# A minibinder against the replication initiation protein from Bacillales

Target, the replication initiation protein from Bacillales: MEPGRTAAAQKHRVLSDGGGGFTPIPHAIYREIMPELVAKYDGATARDALTIYMYLQAHAHGKETNDFYMWAYPTVEQIRRDTGIHGDRIRPLVSIMESEGLVMTEKVAWMGNVKKLYLPLFYPKRYDSYLRDGTDS

Starting binder: SNDEQLHYKMHKLYSLALRAEDNDPERVKRVVEKSLRKILAKYDREKIKRIMKKYIELSKRQKNEEAKEVLEDLYKKYLENQ

Modelled complex:
Amino acid sequence: MEPGRTAAAQKHRVLSDGGGGFTPIPHAIYREIMPELVAKYDGATARDALTIYMYLQAHAHGKETNDFYMWAYPTVEQIRRDTGIHGDRIRPLVSIMESEGLVMTEKVAWMGNVKKLYLPLFYPKRYDSYLRDGTDS
Amino acid sequence: SNDEQLHYKMHKLYSLALRAEDNDPERVKRVVEKSLRKILAKYDREKIKRIMKKYIELSKRQKNEEAKEVLEDLYKKYLENQ
Repeated sequence: MEPGRTAAAQKHRVLSDGGGGFTPIPHAIYREIMPELVAKYDGATARDALTIYMYLQAHAHGKETNDFYMWAYPTVEQIRRDTGIHGDRIRPLVSIMESEGLVMTEKVAWMGNVKKLYLPLFYPKRYDSYLRDGTDS
Repeated sequence: SNDEQLHYKMHKLYSLALRAEDNDPERVKRVVEKSLRKILAKYDREKIKRIMKKYIELSKRQKNEEAKEVLEDLYKKYLENQ
């Protein structure tokens, strides 16, 4: 079997099975947004911002009975440990992601502490093609 | 798994509605409306209603006034009965 056919079969199993979960990523994130982040900031910033984005997408909770459904709430230490990004860079990177419309954050009181919540988004400010569909026909 | 797909689609819809804060809200509302109609054609209406209420409350808490108005208008048009 040609390698491309093998890869397609694996993709189909992931999409069809659903077991163990997956995180869909719009093609625009890597085809359009990453090059724009590289140009606006730099390659390290773009790579690390999108690494955190994917991490948050993988930790978003999708059940309506969860008080924080569709939100992720890793600590900065968990992000550092699991992604390898220096802890002092995580808050600035999240700030960049917010300014670009990749994530929304919220602070909530929880068990006597303040917990930071992250809502990964799908329509960044810099990618407007999603609006053309609704204006023409 | 059907519930997970619905939550994912509604999360995308909410993410789109948030663009009303930095784009023409009527233009954004038309795109969100088209998305909502596709979701309504495939998924249970009462589940969609509950999820939409949660996003309206979230918009209110986050003070995303334009997104809140988009969602409230569409909730009234498509989800509110009686």

All structures here were modeled, so every effect on binding is a prediction rather than a measurement.

## The target-facing side of helix 3

Round 1 swapped binder Gln62 to Tyr, and the predicted affinity was compromised. In helix 3, the glutamine had rested against target Met104 and hydrogen-bonded to target Glu106. The variant could not be placed reliably on the target, so perhaps the rigid ring did not fit where a slim, polar side chain had. The starting design was kept.

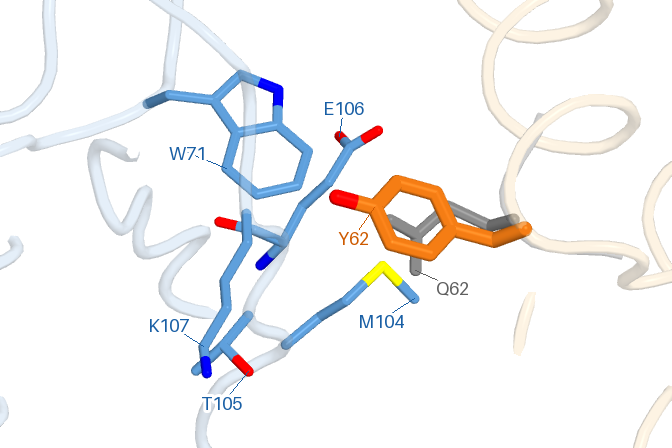
Gln62 to Tyr, laid onto the earlier design's pose near target Met104 and Glu106, with the old side chain gray, the new one orange and target residues blue. Throughout, dashed lines are the polar contacts of just the one model drawn; the text goes by what most predictions agree on, which may be fewer bonds.

In round 2, the model suggested that Leu58 to Tyr left affinity far higher than before. The leucine had only touched target Trp71. Tyrosine kept that contact and added a hydrogen bond to the backbone of target Tyr69, probably because it pairs a broad ring with a hydroxyl at its tip. In helix 1, binder His7 and Tyr8 also gained hydrogen bonds to the target backbone, while Ser15 lost one. This became the best design so far.

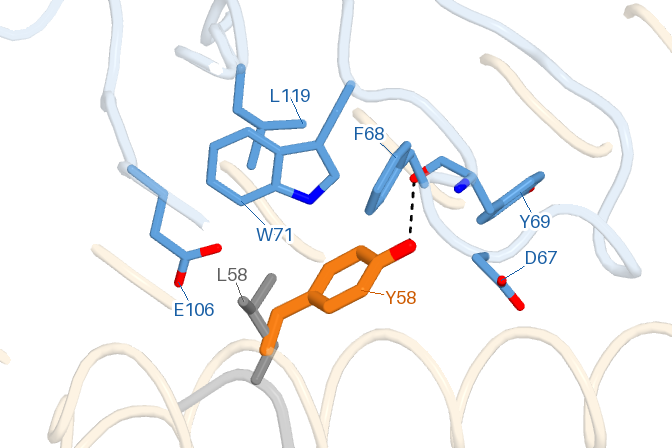
Leu58 to Tyr, beside target Tyr69 and Trp71.

## Helix 1 and the target's aromatic loop residues

Round 3 tried Lys12 to Met, which was computed to be favorable. The lysine in helix 1 had lain against target Phe122 and Tyr123, whereas methionine lay against target Pro24 and Phe122. A flexible, uncharged side chain plausibly suited these nonpolar rings better, and Met12 was carried forward.

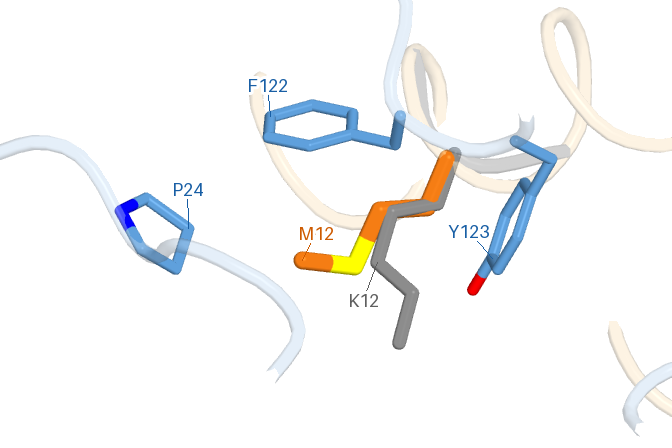
Lys12 to Met, with target Pro24, Phe122 and Tyr123.

The thing to know about round 4, Tyr8 to Leu with Arg19 to Trp, is that it greatly weakened the predicted interaction. At position 8, leucine still touched target Phe22 and Pro24 but lost the hydrogen bond to the Phe22 backbone and the contacts with target Thr23, Met70 and Phe122. At position 19, tryptophan spread along target Tyr123 to Asp128 and bonded to the Tyr123 backbone, but gave up arginine's hydrogen bonds to target Lys125 and Tyr130. Either swap could have been responsible, and neither was kept.

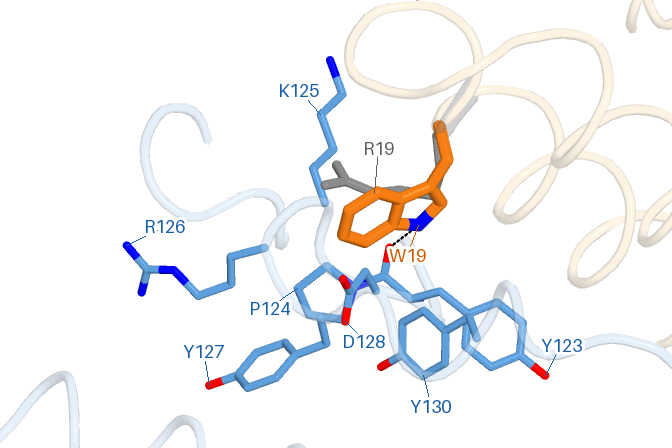
Arg19 to Trp, among target Tyr123, Lys125, Asp128 and Tyr130.

Introduced in round 5, Leu16 to Ala gave a predicted affinity that was roughly conserved. Alanine still touched target Tyr123 and Tyr130, although binder Arg19 lost its hydrogen bond to Tyr130. Leucine's extra bulk apparently contributed little, but with nothing gained, Leu16 stayed.

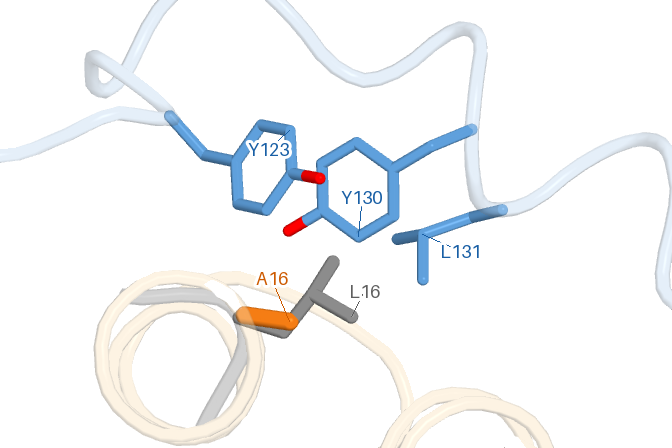
Leu16 to Ala, next to target Tyr123 and Tyr130.

## The edges of the interface

For round 6, the model put affinity far lower after Arg61 to Tyr. This helix 3 arginine had formed a salt bridge with target Glu106. Tyrosine still touched the glutamate but had no positive charge to offer it, the likeliest cause of the drop. Binder Leu18 also lost contact with target Met104, and Arg61 was retained.

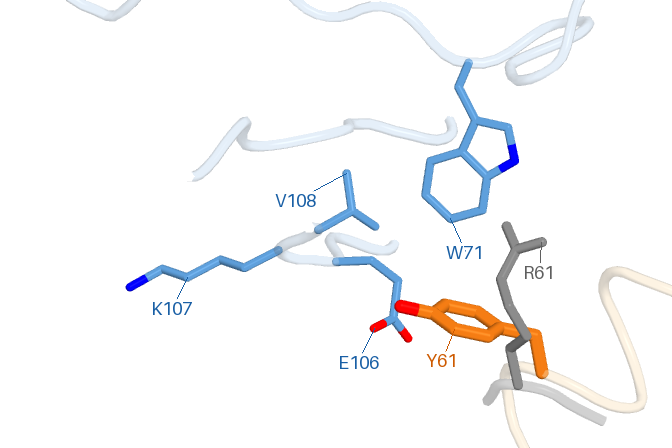
Arg61 to Tyr, facing target Glu106.

Round 7, Arg27 to Leu, came out strongly unfavorable in the prediction. From helix 2, the arginine had leaned on target Leu131, while leucine touched target Thr135 instead. That small shift did not explain so large an effect. The lost charge may have mattered, since the target carries aspartates nearby. The swap was dropped.

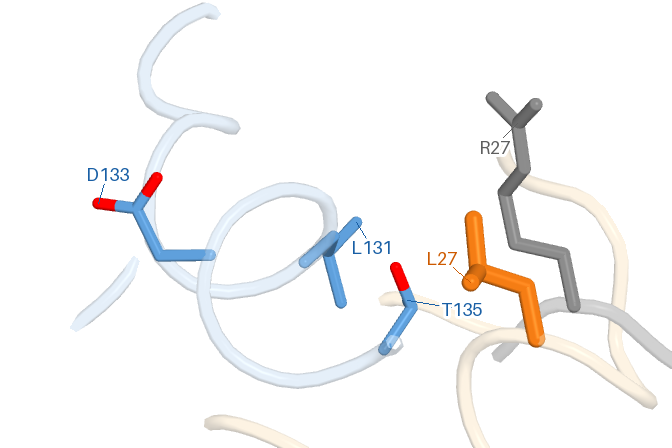
Arg27 to Leu, near target Leu131, Asp133 and Thr135.

In round 8, His7 to Tyr together with Lys47 to His weakened the modeled interaction. His7 had hydrogen-bonded to target Tyr69 and the backbone of target Gly62. Tyrosine touched both but bonded to neither. In helix 3, His47 gained a hydrogen bond to target Glu64, which the lysine had only grazed. The losses at position 7 may have outweighed that gain, though the swaps were not separated. Both were discarded.

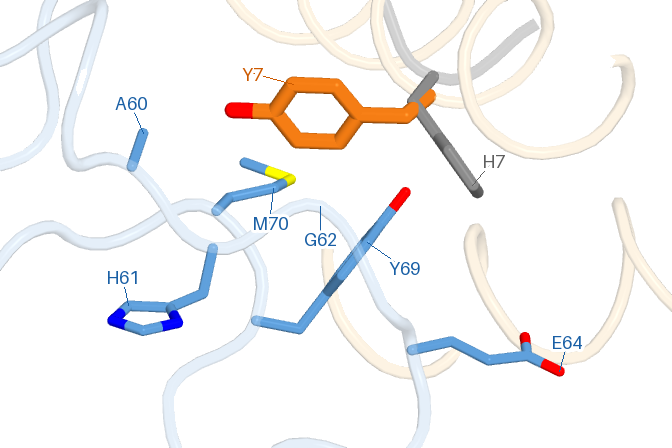
His7 to Tyr, with target Gly62, Glu64, Tyr69 and Met70.

## Around the target's Trp71, Tyr130 and Phe22

Placed in the binder in round 9, Tyr58 to Glu severely compromised the predicted affinity, and no trustworthy pose emerged. Glutamate had no ring to lay against target Trp71 and could not donate a hydrogen bond to the backbone of target Tyr69. It may also have been repelled by nearby target Asp67 and Glu106. Tyr58 stayed.

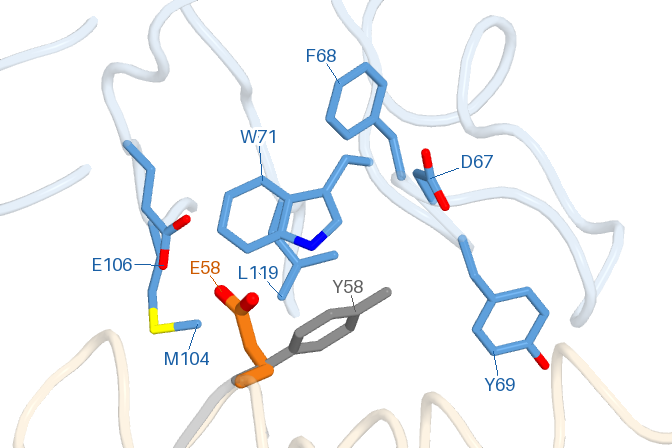
Tyr58 to Glu, laid onto the earlier design's pose near target Asp67, Tyr69, Trp71 and Glu106.

The model suggested that round 10, Leu16 to Glu, left affinity lower than before. Glutamate touched target Tyr123 but no longer Tyr130, and binder Arg19 lost touch with Tyr130 entirely. Since alanine had been tolerated here, the trouble was probably the negative charge rather than the missing leucine. The swap was not kept.

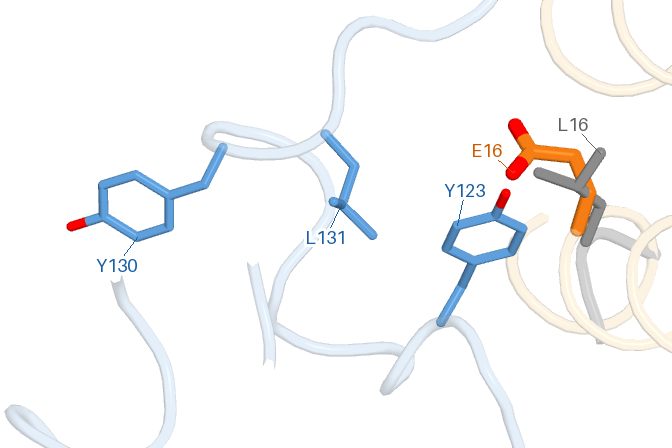
Leu16 to Glu, beside target Tyr123 and Tyr130.

Round 11, Glu4 to Asp, had essentially no predicted effect. Near the start of helix 1, the glutamate had touched target Phe22, and the shorter aspartate made no lasting contact with the target. That contact therefore seemed dispensable, at least with the charge preserved. Glu4 remained.

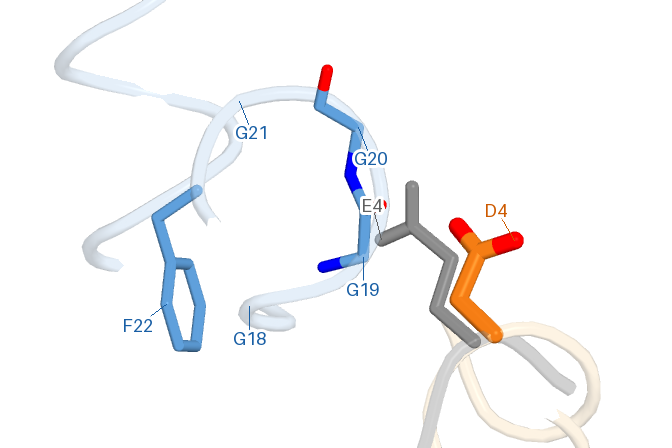
Glu4 to Asp, near target Gly21 and Phe22.

Round 12 combined Asn23 to Met with Tyr58 to Phe, and the computed interaction weakened. In the loop after helix 1, methionine kept asparagine's contact with target Leu131 and added target Asp128. Phenylalanine sat against target Tyr69 and Trp71 but, lacking a hydroxyl, lost the backbone hydrogen bond. This fitted a role for the hydroxyl without isolating it, especially as binder Arg19 also came away from target Tyr130. Neither swap was adopted.

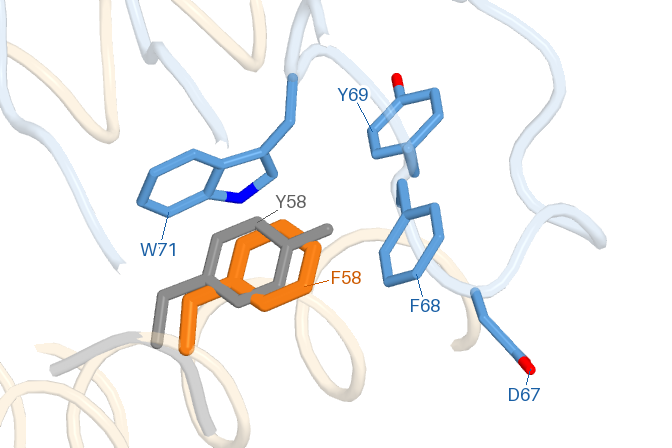
Tyr58 to Phe, with target Tyr69 and Trp71.

With His7 to Asp and Met12 to Lys introduced in round 13, the predicted affinity was badly compromised, and the binder found no dependable pose. Aspartate replaced the histidine that had bonded to target Gly62 and Tyr69, putting a negative charge near target Glu64. Lysine undid the round 3 swap beside target Pro24 and Phe122. Earlier designs had docked with Lys12, which cast suspicion on Asp7, though it was not tested alone. Both were dropped.

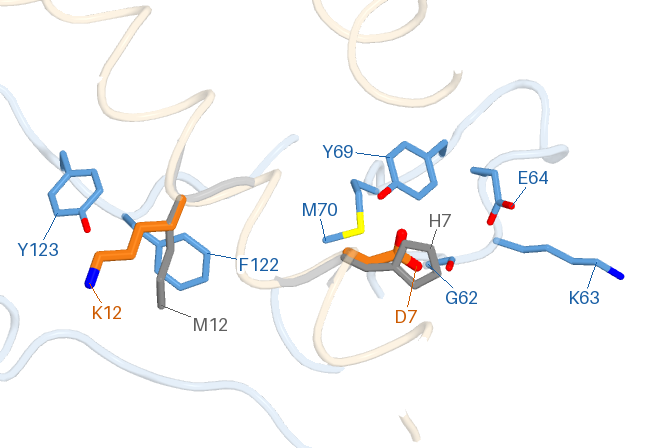
His7 to Asp and Met12 to Lys, laid onto the earlier design's pose near target Gly62, Glu64, Tyr69 and Phe122.

In round 14, the model indicated that Ile51 to Ala with Arg61 to Glu left affinity much lower. The helix 3 isoleucine had touched target Glu64 and Tyr69, and alanine reached only Tyr69. Glu61 lost the salt bridge to target Glu106 and made no steady contact, as might be expected between like charges. This echoed round 6, although Ala51 may have contributed. The best design so far was unchanged.

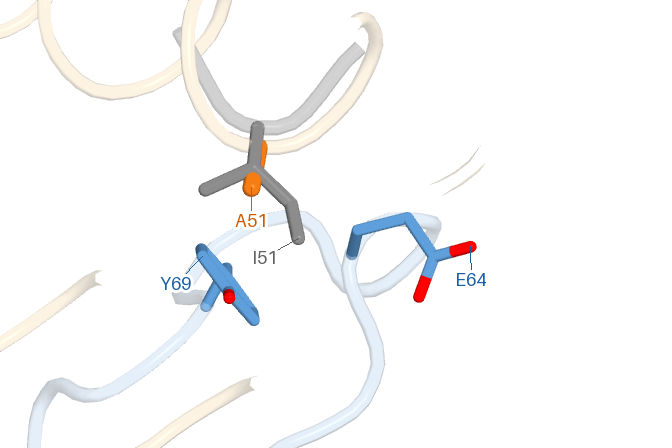
Ile51 to Ala, next to target Glu64 and Tyr69.

## The nonpolar center and its flanks

Round 15, Tyr14 to Phe, was predicted to be favorable. Both rings lay against target Met104 and Leu119 from helix 1, so the contacts alone did not explain the gain. One plausible reading is that the hydroxyl had been shielded from water without a hydrogen-bond partner. Phe14 joined the best design so far.

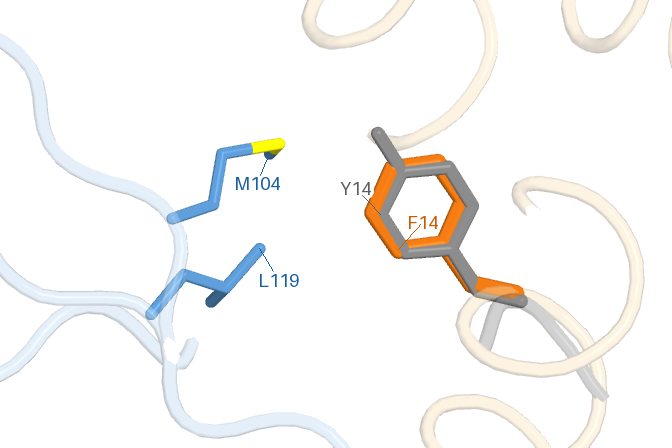
Tyr14 to Phe, against target Met104 and Leu119.

What mattered about round 16, Arg19 to Leu, was that it sharply weakened the predicted interaction. Arginine had stretched along target Tyr123, Pro124, Lys125 and Tyr130. Leucine picked up target Leu131 but lost Pro124 and Tyr130, and binder Leu16 lost Tyr130 too. Together with round 4, this suggested a preference for a long, positively charged side chain, and Arg19 stayed.

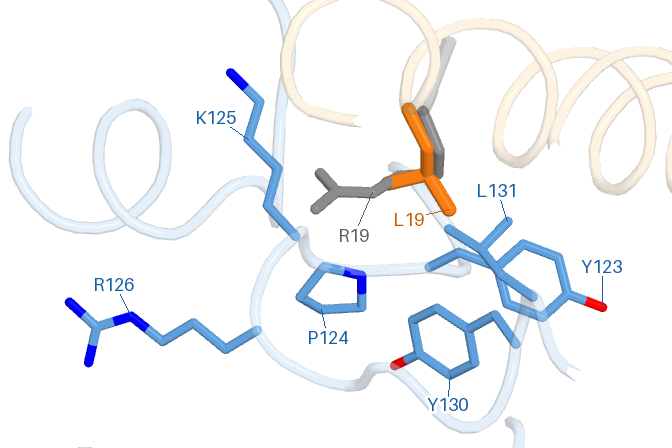
Arg19 to Leu, among target Tyr123, Lys125, Tyr130 and Leu131.

Introduced in round 17, Glu4 to Ala compromised the computed affinity. In this design the glutamate had hydrogen-bonded to the backbone of target Phe22, while alanine made no persistent contact. Aspartate had also lost contact in round 11 without a penalty, so the negative charge may have mattered more than the contact, though the two rounds began from different designs. Glu4 was kept.

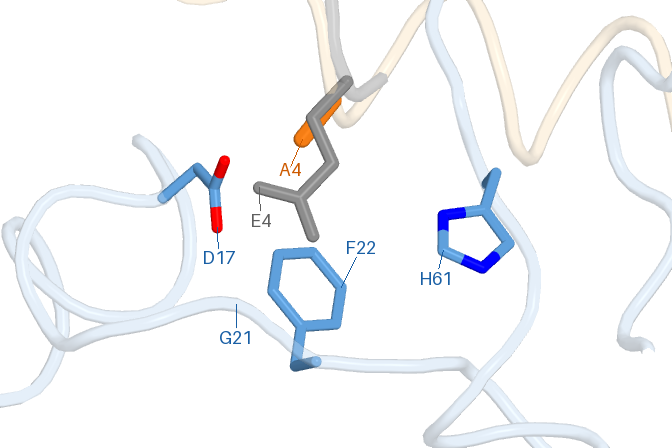
Glu4 to Ala, near target Phe22 and His61.

For round 18, the model suggested that Phe14 to Tyr with Arg27 to Phe left affinity far lower. Tyr14 touched target Leu119 but no longer Met104. Phe27 kept arginine's contact with target Leu131 but not with target Arg132, and binder Val28 slipped off Leu131. Rounds 7 and 15 suggested that both swaps could have cost something, and neither was retained.

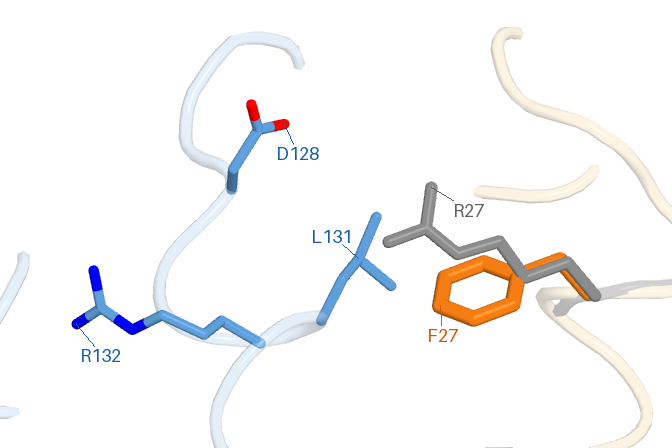
Arg27 to Phe, beside target Leu131 and Arg132.

Round 19 paired His11 to Trp with Tyr55 to Met, a favorable combination in the prediction. In helix 1, tryptophan preserved histidine's hydrogen bond to the backbone of target Pro120 and its contacts with target Met70 and Phe122. It gave up target Leu119 but reached target Gln57 and Ala60. In helix 3, Met55 touched target Met70, whereas the tyrosine had touched target Tyr69, and binder Phe14 now met Met70 as well. Fuller nonpolar packing around Met70 may explain the gain, but neither swap could be credited alone. Both were carried forward.

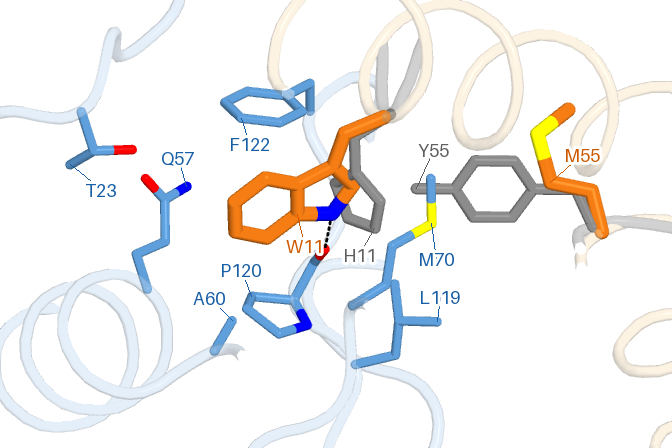
His11 to Trp and Tyr55 to Met, with target Gln57, Ala60, Met70, Pro120 and Phe122.

## What this target wants from a binder

The best design overall carried Trp11, Met12, Phe14, Met55 and Tyr58. Its interface was modeled with confidence, and it was predicted to bind far better than the starting design.

Final binder: SNDEQLHYKMWMLFSLALRAEDNDPERVKRVVEKSLRKILAKYDREKIKRIMKKMIEYSKRQKNEEAKEVLEDLYKKYLENQ

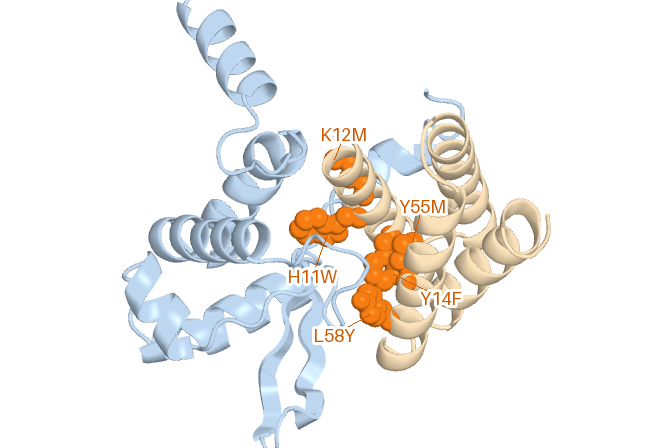
The whole final complex, with the target pale blue, the binder pale orange and the side chains that differ from the start as orange spheres.

The predictions favored a largely nonpolar center built from binder helices 1 and 3. It held Met12 against target Pro24 and Phe122, Phe14 against target Met104 and Leu119, and the jointly tested Trp11 and Met55 around target Met70. They also favored rings that could hydrogen-bond to the target backbone, most clearly Tyr58 beside target Tyr69 and Trp71. His7 and Tyr8 looked similar, though they were changed only in paired swaps.

Around that center, the predictions favored keeping long polar or charged side chains: Arg61 and Gln62 at target Glu106, Arg19 along target Tyr123 to Tyr130, and Arg27 beside target Leu131. Binder position 4 accepted either acidic residue, and position 16 accepted leucine or alanine. The changes to avoid were trading those arginines for nonpolar or aromatic residues, putting tyrosine at 62 or alanine at 4, and placing a negative charge at 16 or 58, and probably at 7 or 61.